The binder in this walk-through, a nanobody, covers a patch on 50S ribosomal protein L30, a protein of the large ribosomal subunit, here from a Bacteria candidate phylum. The patch combines three surfaces: a β-strand lined with alternating greasy and acidic residues, a neighbouring stretch of helix, and a loop rich in hydrophobic side chains. The structures and the binding effects described here were all computed, not measured; they are reasonable, but they are only predictions.

Target sequence: MAKKLKVTLVKSIIGLSPKQEGTVHALGLRRIRQVVEHDDTPTIRGMISQVVFAVEVTEGRGAAVAEQGEPKVSRADRGIEPSGSKKKAERSEAS

Starting binder sequence: EVQLLESGGGLVQAGDSLRLSCAASGRTSSILMVGWFRQAPGKEREFVAAIISIGDRTYYADSVKGRFTISRDNAKNTVYLQMNSLKPEDTAIYYCAASRRASPTYYYRPGLYDYWGQGTQVTVSS

A model of the two together, with the target as the first chain:
Amino acid sequence: MAKKLKVTLVKSIIGLSPKQEGTVHALGLRRIRQVVEHDDTPTIRGMISQVVFAVEVTEGRGAAVAEQGEPKVSRADRGIEPSGSKKKAERSEAS
Amino acid sequence: EVQLLESGGGLVQAGDSLRLSCAASGRTSSILMVGWFRQAPGKEREFVAAIISIGDRTYYADSVKGRFTISRDNAKNTVYLQMNSLKPEDTAIYYCAASRRASPTYYYRPGLYDYWGQGTQVTVSS
Repeated sequence: MAKKLKVTLVKSIIGLSPKQEGTVHALGLRRIRQVVEHDDTPTIRGMISQVVFAVEVTEGRGAAVAEQGEPKVSRADRGIEPSGSKKKAERSEAS
Repeated sequence: EVQLLESGGGLVQAGDSLRLSCAASGRTSSILMVGWFRQAPGKEREFVAAIISIGDRTYYADSVKGRFTISRDNAKNTVYLQMNSLKPEDTAIYYCAASRRASPTYYYRPGLYDYWGQGTQVTVSS
């Protein structure tokens, strides 16, 4: 049977373009941290790709694995906040 | 179960180019993101680049932007890191890593990645 994808909205839908907002809604997402499951199909992957910057995706195998929220902050991650993260990370994707 | 094998490392001169390969085997359909990390002697492992398998979204550390390019070949289950204009500061062991999570927020964190290769040495002499 089909593999599943779990899709979690991790950025606000406020401020998305009408097309992006429509895609998020078509995936069944309405609010931050909402999780939906979909069959892993080329159509669903295409929709996800349109909004990949706003969602987190995991494989749905082991559907009881609800721990795909924030990963645990390791000791190596504590001092590693993306420097100028809003400006640099977002700007690099514009190119 | 996924196994990752890096190749393509070596000794080069400053200004040279090198291409690293990361071949994945096993349950490769479970991989949603692949990243490259590097670790120089006496330093912590640092993020280099990542690619999300859904779409072509790529991410780069500021220190390599414009010089390195991550890409993938789905037919060969292989991800590449093309490294141009290499500097002595790029000298490190380069690790390929794969995640069953694709995250636009945490792609740079080692803790996101479930599988790791053994690493390949890149040495850039002046």

Both chains are numbered sequentially from their first residue. On the target, the strand runs through Val55, Glu56, Val57, Thr58 and Glu59, the helix offers Arg45, Ile48 and Ser49, and the loop offers Val52 and Phe53.

In the starting design, the binder's CDR3 did much of the work. Its Ala102 paired backbone to backbone with target Val57, Arg101 formed a salt bridge with target Glu56, Ser103 hydrogen-bonded to the same glutamate, and Pro104 nestled among target Val10, Phe53 and Val55. Tyr106 rested on target Glu70 and Pro71. From CDR2, Ile54 reached the helix and Val57, while Ile52 and Arg57 covered Val52. From CDR1, Leu32 lay against Val57 and Thr58, and Ser29 hydrogen-bonded to target Lys3.

Each mutant below was built on the running best, the best design up to that point, and compared with it.

## Mutant 1: A102V + P104W

The A102V + P104W variant showed much reduced binding to the target in the predictions, so the starting design remained the running best. Both edits fell in CDR3. Ala102 had paired with the backbone of target Val57, and Pro104 had packed against target Val10, Phe53 and Val55. With both replaced, the model could not settle on a placement for the binder, so no new contacts can be read. Tryptophan is far larger than proline and may not have fitted the same space, though the two edits were not separated.

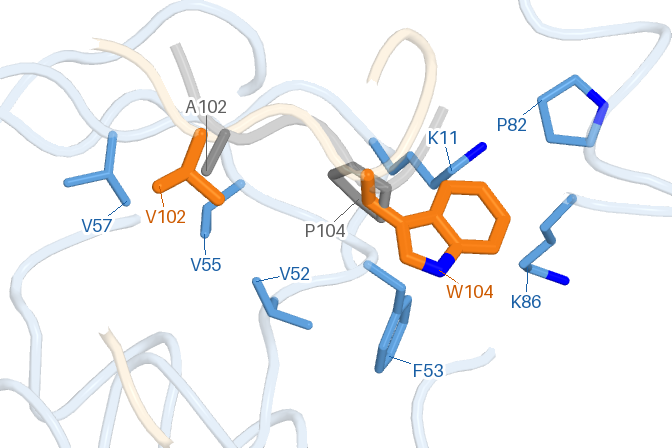
Close-up of P104W + A102V near target Val52, Phe53, Val55 and Val57, with the old side chains gray, the new ones orange and the target's residues blue. Only one of the repeated predictions is pictured each time, with dashes for its possible hydrogen bonds; the discussion ignores those that don't recur across predictions.

## Mutant 2: Y106D + G111E

Following Y106D + G111E, this binder was expected to bind the target more tightly, and it became the running best. Tyr106, in CDR3, had rested on target Glu70 and Pro71. Its replacement, Asp106, sat near target Glu56, where two negative charges should repel. Gly111 had only grazed target Asp77, and Glu111 made no lasting contact. The binder also shifted on the surface. None of these contacts explains the predicted gain, and the edits cannot be credited separately.

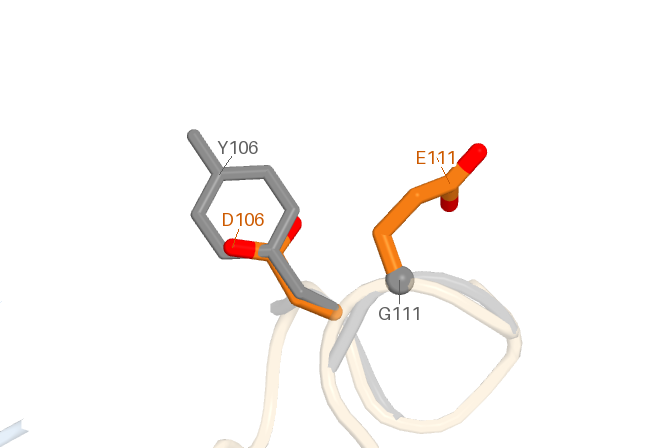
Close-up of Y106D + G111E, with the old binder laid onto the new pose and no target residue close enough to be drawn.

## Mutant 3: A102W + P104A

The short version for A102W + P104A: likely much worse binding. The running best was kept. In it, CDR3 residue Ala102 held its backbone pairing with target Val57, and Pro104 packed on target Val10, Phe53, Val55 and Glu56. The mutant gave no dependable pose, so what became of those contacts is unknown. One plausible reason is size: tryptophan is bulky for a spot where the backbone runs close to the target, but alanine's smaller surface at 104 may have contributed just as much.

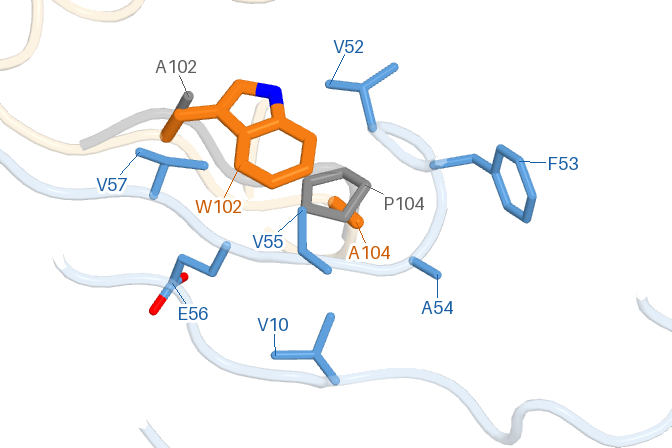
Close-up of P104A + A102W, laid onto the earlier design's pose, near target Val10, Phe53, Val55, Glu56 and Val57.

## Mutant 4: S29Y + L32W + R100E

The S29Y + L32W + R100E variant was predicted to show far weaker binding to the target, and the running best stood. In CDR1, Trp32 covered target Arg45, Ile48 and Val57, where Leu32 had covered Val57 and Thr58. The backbone of Tyr29 hydrogen-bonded to target Arg45. In CDR3, Glu100 came close to target Glu59, a pairing of like charges that probably counted against the mutant. The pose moved, and binder Arg101 lost its packing on target Glu56. New contacts evidently did not make up for the changes, though no single edit can be blamed.

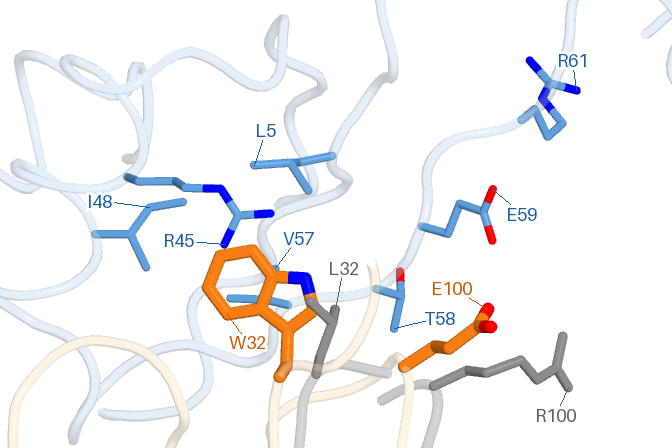
Close-up of L32W + R100E near target Arg45, Ile48, Val57, Thr58 and Glu59.

## Mutant 5: Y59W + A102P

Following Y59W + A102P, this binder would be expected to bind the target much less tightly, so the running best was unchanged. Tyr59, at the end of CDR2, had only brushed target Phe53. Ala102 was the more engaged residue, through its backbone pairing with target Val57. No trustworthy pose emerged for the mutant. Proline's ring restricts the backbone and limits its hydrogen bonding, which may have disrupted that pairing, although Y59W changed at the same time.

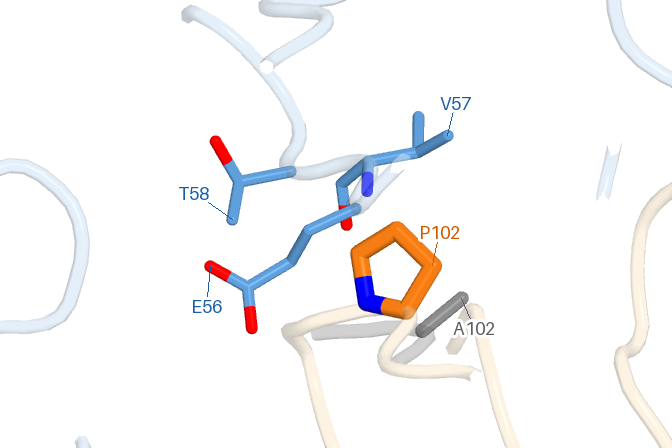
Close-up of A102P, laid onto the earlier design's pose, near target Glu56, Val57 and Thr58.

## Mutant 6: G55A + A102L

The short version for G55A + A102L: likely worse binding. The running best was retained. Leu102 kept the backbone pairing with target Val57 and added side-chain packing on it. In CDR2, Ala55 packed on target Ser49 and Val52, where Gly55 had made only slight contact with Ser49. Yet the pose shifted, Ile54 lost its hold on target Ser49, and Arg101 lost its packing on Glu56. The extra bulk may have pushed neighbouring residues out of place, but the pair of edits does not show which one was responsible.

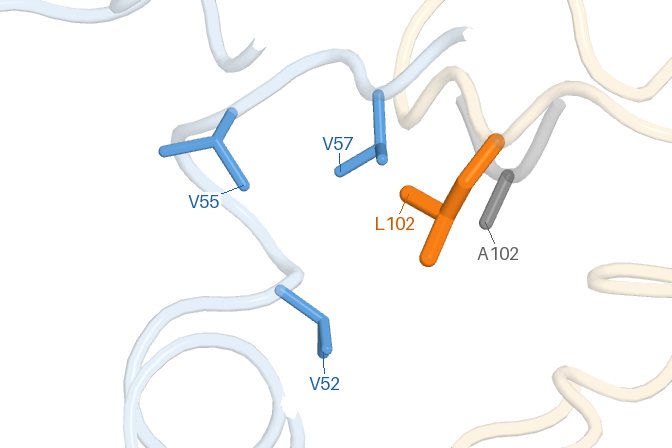
Close-up of A102L, with the old binder laid onto the new pose, near target Val52, Val55 and Val57.

## Mutant 7: L32Y + R57K

The L32Y + R57K variant showed improved binding to the target in the predictions and became the running best. In CDR1, Leu32 had packed on target Val57 and Thr58; Tyr32 instead packed on Leu5, Thr58 and Glu59. In CDR2, Lys57 covered target Val52 just as Arg57 had. Tyrosine joins an aromatic ring to a polar hydroxyl, which plausibly suits a surface where greasy and polar residues meet. The contacts changed mainly at 32, but the edits were tested together.

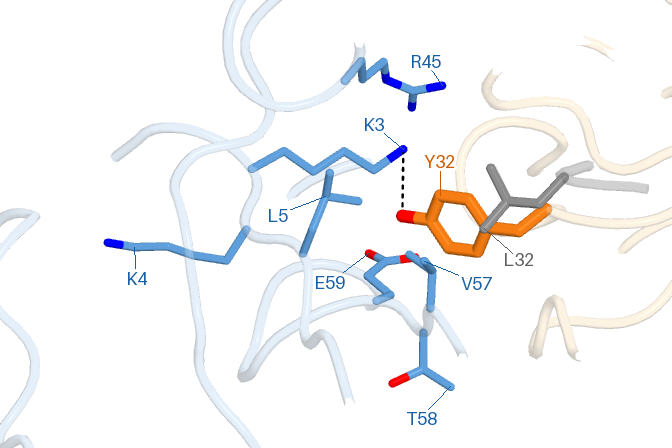
Close-up of L32Y near target Lys3, Leu5, Val57, Thr58 and Glu59.

## Mutant 8: R27N + S30E + G55N

Following R27N + S30E + G55N, this binder was predicted to bind the target less tightly, and the running best did not change. Position 27, in CDR1, had no lasting contact before or after. Position 30 stayed at the fringe of target Glu59, now with a negative charge of its own, which may have been unfavourable. In CDR2, Asn55 gained packing on target Ser49 and Val52, while its neighbour Ile54 lost target Ile48. The three edits cannot be told apart.

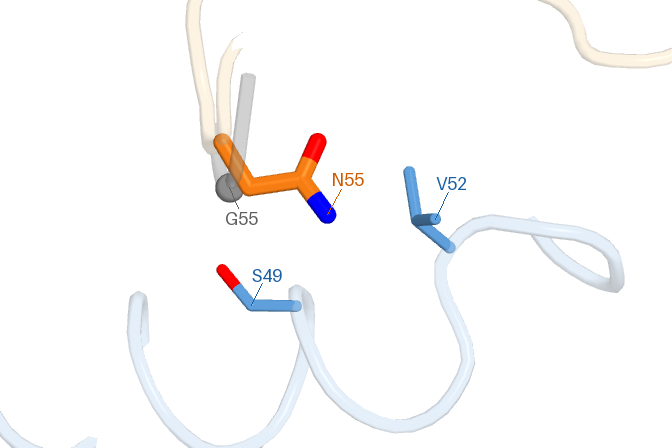
Close-up of G55N near target Ser49 and Val52.

## Mutant 9: G26T + A102L + S103K

The short version for G26T + A102L + S103K: likely much worse binding. The running best held its place. Position 26 touched nothing steadily in either version. Leu102 kept the backbone pairing with target Val57 and packed on Val52 and Val57. Lys103 still packed on target Glu56 but lost the hydrogen bond that Ser103 had made. The pose shifted: CDR1 gained hydrogen bonds to target Arg45 and Glu59, while Pro104 lost Val10 and Thr105 lost Lys11. The larger side chains at 102 and 103 may have disturbed the CDR3 fit, though this remains uncertain.

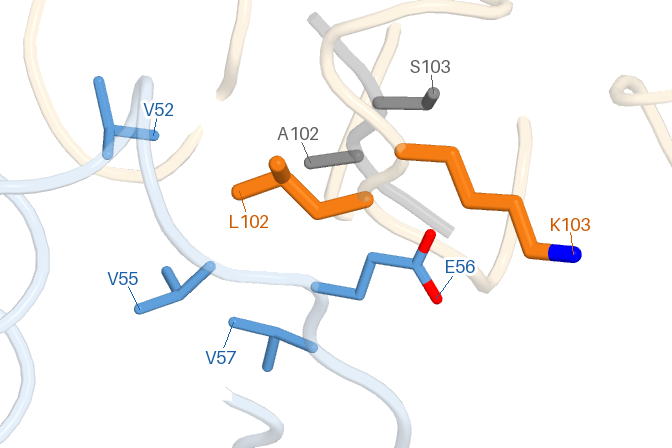
Close-up of A102L + S103K, with the old binder laid onto the new pose, near target Val52, Val55, Glu56 and Val57.

## Mutant 10: I54L + S103N

The I54L + S103N variant was predicted to show reduced binding to the target, leaving the running best as it was. In CDR2, Leu54 kept target Arg45, Ile48 and Val57 but lost Ser49. In CDR3, Asn103 kept the hydrogen bond to target Glu56 without Ser103's packing, and Pro104 also lost its contact with Glu56. Asp106 moved away from that glutamate, which should have eased a repulsion. Leucine and isoleucine are equally greasy but branch differently, so shape may have mattered at 54; S103N is an equally open explanation.

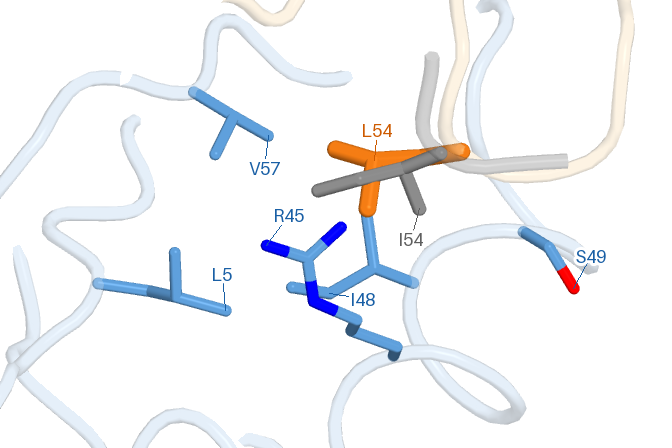
Close-up of I54L near target Leu5, Arg45, Ile48, Ser49 and Val57.

## Mutant 11: I52V + R100S

Following I52V + R100S, this binder would be expected to bind the target less tightly; the running best was kept. Val52 of the binder, in CDR2, still packed on the target's own Val52. In CDR3, Ser100 stayed at the margin of target Val57, Thr58 and Glu59, as Arg100 had. The listed contacts therefore do not account for the drop. Losing arginine's positive charge near an acidic residue is one possibility, but the shorter side chain at 52 is another.

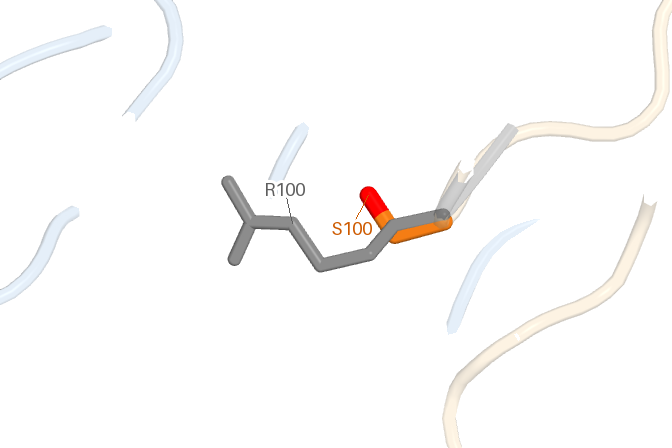
Close-up of R100S, with the old binder laid onto the new pose and no target residue close enough to be drawn.

## Mutant 12: S103D + P104S

The short version for S103D + P104S: likely much worse binding. The running best was unaffected. Ser103 had hydrogen-bonded to target Glu56; Asp103 instead set a negative charge close to it, probably a repulsive arrangement. Ser104's side chain hydrogen-bonded to the backbone of target Val52 and Phe53, but it packed only on Phe53, whereas Pro104 had also covered Val10, Ala54, Val55 and Glu56. Thr105 lost target Lys11 as well. Both edits cost contacts, so the blame cannot be divided.

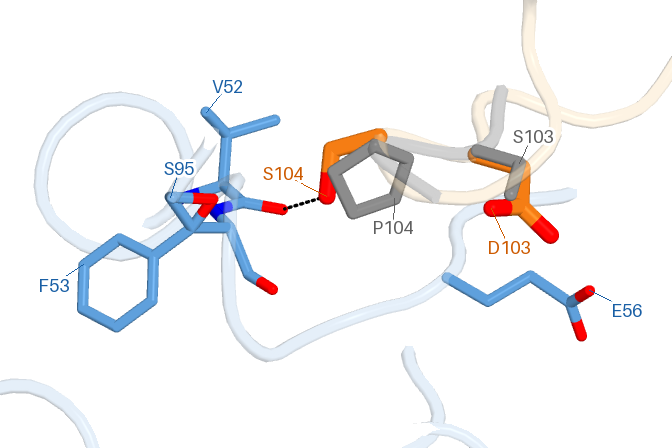
Close-up of P104S + S103D, with the old binder laid onto the new pose, near target Val52, Phe53 and Glu56.

## Mutant 13: K57T + R101Q

The K57T + R101Q variant showed reduced binding to the target in the predictions, and the running best remained. In CDR2, Thr57 packed on target Val52 as Lys57 had. In CDR3, Arg101 had formed a salt bridge with target Glu56 and packed on Glu56 and Thr58; Gln101 kept Thr58 and made a hydrogen bond to Glu56. Glutamine is polar but uncharged, so losing the charge pairing is a likely contributor. The edits were not isolated, and Thr105 also lost target Lys11.

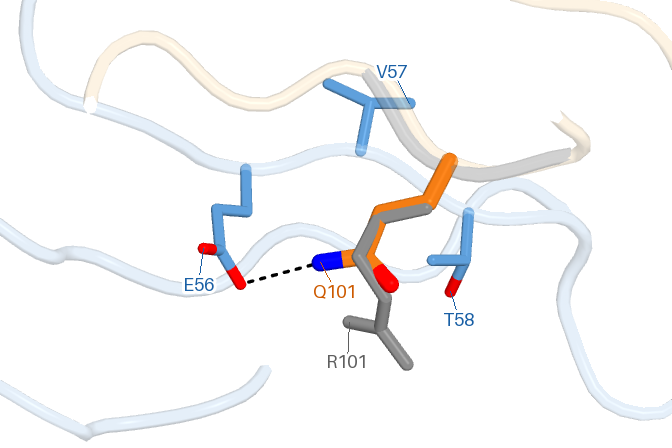
Close-up of R101Q, with the old binder laid onto the new pose, near target Glu56, Val57 and Thr58.

## Mutant 14: I52L + S53L + D106R

Following I52L + S53L + D106R, this binder was predicted to bind the target more tightly, and it became the running best. In CDR2, Leu52 packed on target Val52 as Ile52 had, while Leu53 found no lasting contact. Ile54 gained target Leu5 but gave up Ser49 and Val57. In CDR3, Asp106 had faced target Glu56 with a like charge; Arg106 formed a salt bridge with it. Turning repulsion into attraction is a reasonable explanation, though three edits arrived together.

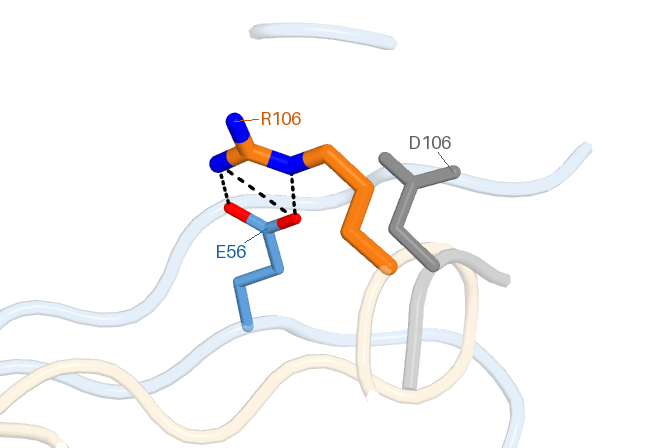
Close-up of D106R near target Glu56.

## Mutant 15: I54L + P104I

The short version for I54L + P104I: likely much worse binding. The running best was not replaced. Ile54 had packed on target Leu5, Arg45 and Ile48, and Pro104 on target Val10, Phe53, Val55 and Glu56. The modelled pose for the mutant was too uncertain to show what replaced them. Isoleucine is greasy like proline but more flexible, so hydrophobic character alone may not be enough at 104. The change at 54 leaves that unproven.

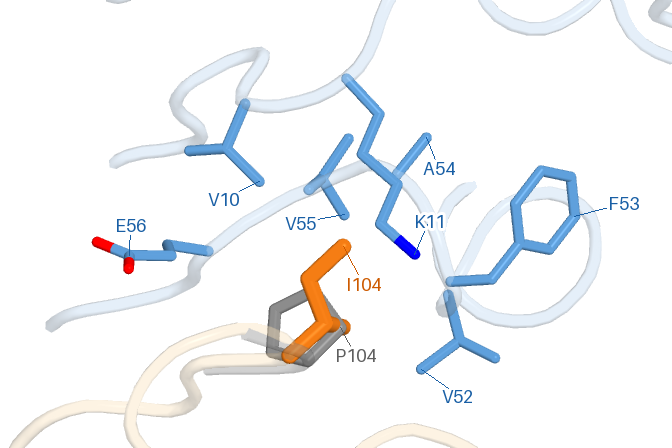
Close-up of P104I, laid onto the earlier design's pose, near target Val10, Phe53, Val55 and Glu56.

## Mutant 16: Y32H + T105S

The Y32H + T105S variant was predicted to show reduced binding to the target, so the running best carried on. In CDR1, Tyr32 had hydrogen-bonded to target Lys3 and packed on Leu5, Thr58 and Glu59. His32 kept only the packing on Thr58, while its side chain hydrogen-bonded to the backbone of Glu59. In CDR3, Ser105 lost Thr105's packing on target Lys11. Histidine's smaller ring probably covered less surface, but the loss at 105 may also have counted.

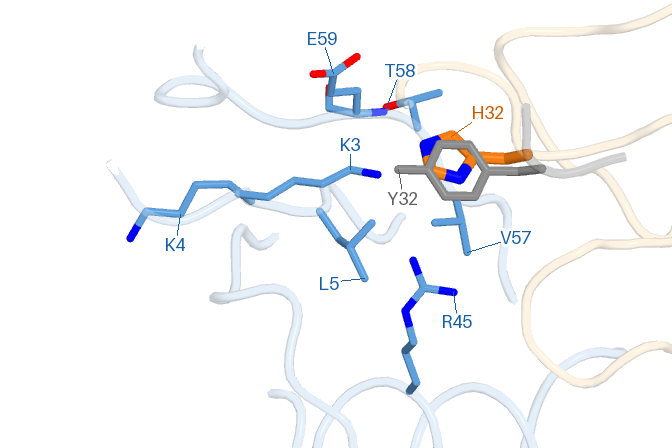
Close-up of Y32H near target Lys3, Leu5, Thr58 and Glu59.

## Mutant 17: R101S + S103T

Following R101S + S103T, this binder was expected to bind the target less tightly, and the running best stayed in place. Ser101 gave up the salt bridge and packing on target Glu56 and made only passing contact with Val57 and Thr58. Thr103 kept both the hydrogen bond and the packing that Ser103 had made with Glu56. The pose shifted, and Ile54 regained target Val57. Serine is short and uncharged, so the visible loss lay at 101, although the edits were not tested apart.

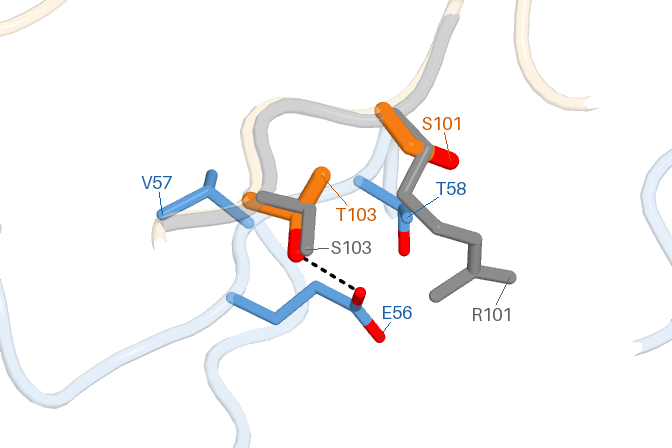
Close-up of R101S + S103T, with the old binder laid onto the new pose, near target Glu56, Val57 and Thr58.

## Mutant 18: S29L + Y32S + I54N

The short version for S29L + Y32S + I54N: likely much worse binding. The running best was left alone. The backbone of Ser29 had hydrogen-bonded to target Lys3, Tyr32 had bonded to Lys3 and packed on Leu5, Thr58 and Glu59, and Ile54 had packed on Leu5, Arg45 and Ile48. No reliable pose came out for the mutant. Replacing an aromatic and a greasy side chain with small or polar ones probably removed much of the packing, but the share of each edit is unknown.

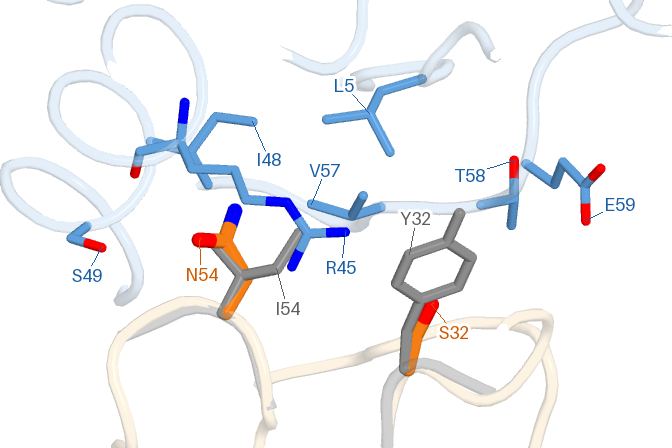
Close-up of I54N + Y32S, laid onto the earlier design's pose, near target Leu5, Arg45, Ile48, Thr58 and Glu59.

## Mutant 19: S29A + S30W + R101K

The S29A + S30W + R101K variant showed essentially unchanged binding to the target in the predictions, and the running best was kept. Ala29 held the hydrogen bond to target Lys3, as expected for a bond made by the backbone. Trp30 packed on target Lys3 and Glu59, which Ser30 had only grazed. Lys101 kept Thr58 but lost Arg101's salt bridge and packing on Glu56. The aromatic gain at 30 may have offset the loss at 101, but the combined test cannot confirm it.

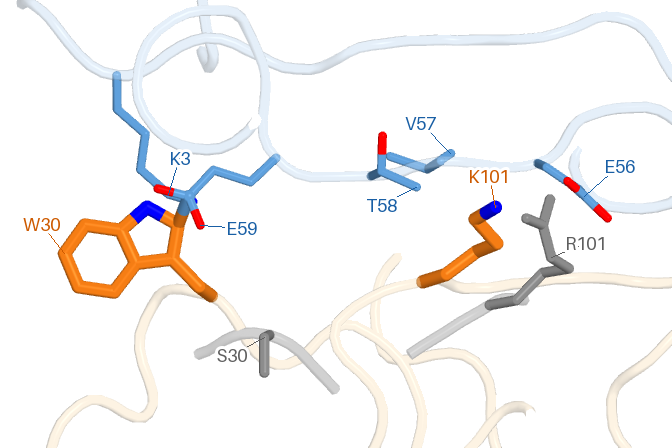
Close-up of R101K + S30W near target Lys3, Glu56, Thr58 and Glu59.

## The final design

The overall best was the design from mutant 14, which carries the edits of mutants 2, 7 and 14, with Arg at 106. It was predicted to bind far better than the starting design, through a confidently modelled interface.

Final binder sequence: EVQLLESGGGLVQAGDSLRLSCAASGRTSSIYMVGWFRQAPGKEREFVAAILLIGDKTYYADSVKGRFTISRDNAKNTVYLQMNSLKPEDTAIYYCAASRRASPTRYYRPELYDYWGQGTQVTVSS

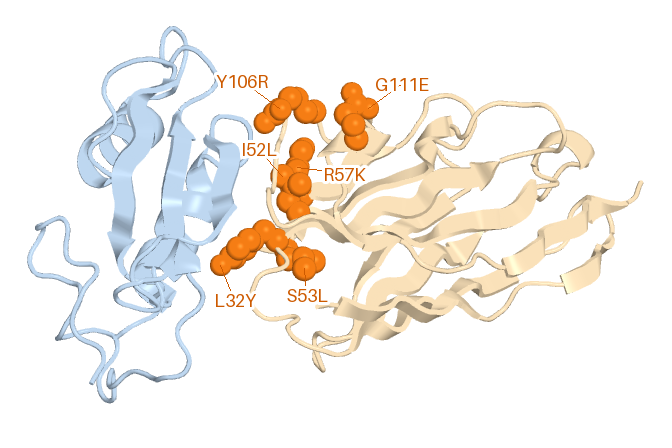
The whole final complex, with the target pale blue, the binder pale orange and the side chains that differ from the start shown as orange spheres.

## What this target wants from a binder

The predictions favor a CDR3 that fits closely along the target's strand. Position 102 sits where the backbones pair at Val57, and alanine was never bettered: valine, leucine, tryptophan and proline all appeared in weaker mutants, always with other edits. Position 104 favors proline against the greasy patch of Val10, Phe53 and Val55; tryptophan, alanine, serine and isoleucine all came with large predicted losses.

Target Glu56 favors positive or hydrogen-bonding partners. Arginine suits 101, with lysine a possible substitute, since its one trial was neutral overall. Serine suits 103, where aspartate, lysine, asparagine and threonine all came in weaker mutants, though threonine kept the contacts. Arginine at 106 pairs with Glu56, but aspartate there had also arrived with an improvement, so charge is not the whole story.

In CDR1, position 32 favors tyrosine, which covers Leu5, Thr58 and Glu59; tryptophan, histidine and serine did not match it. In CDR2, isoleucine at 54 suits the helix and Leu5, a greasy side chain at 52 covers Val52, and lysine at 57 does the same.

The main things to avoid are bulk at 102, any replacement of Pro104 tried here, and new acidic side chains facing Glu56 or Glu59 without a compensating gain. Because every mutant combined edits, these remain predicted preferences, best tested one change at a time.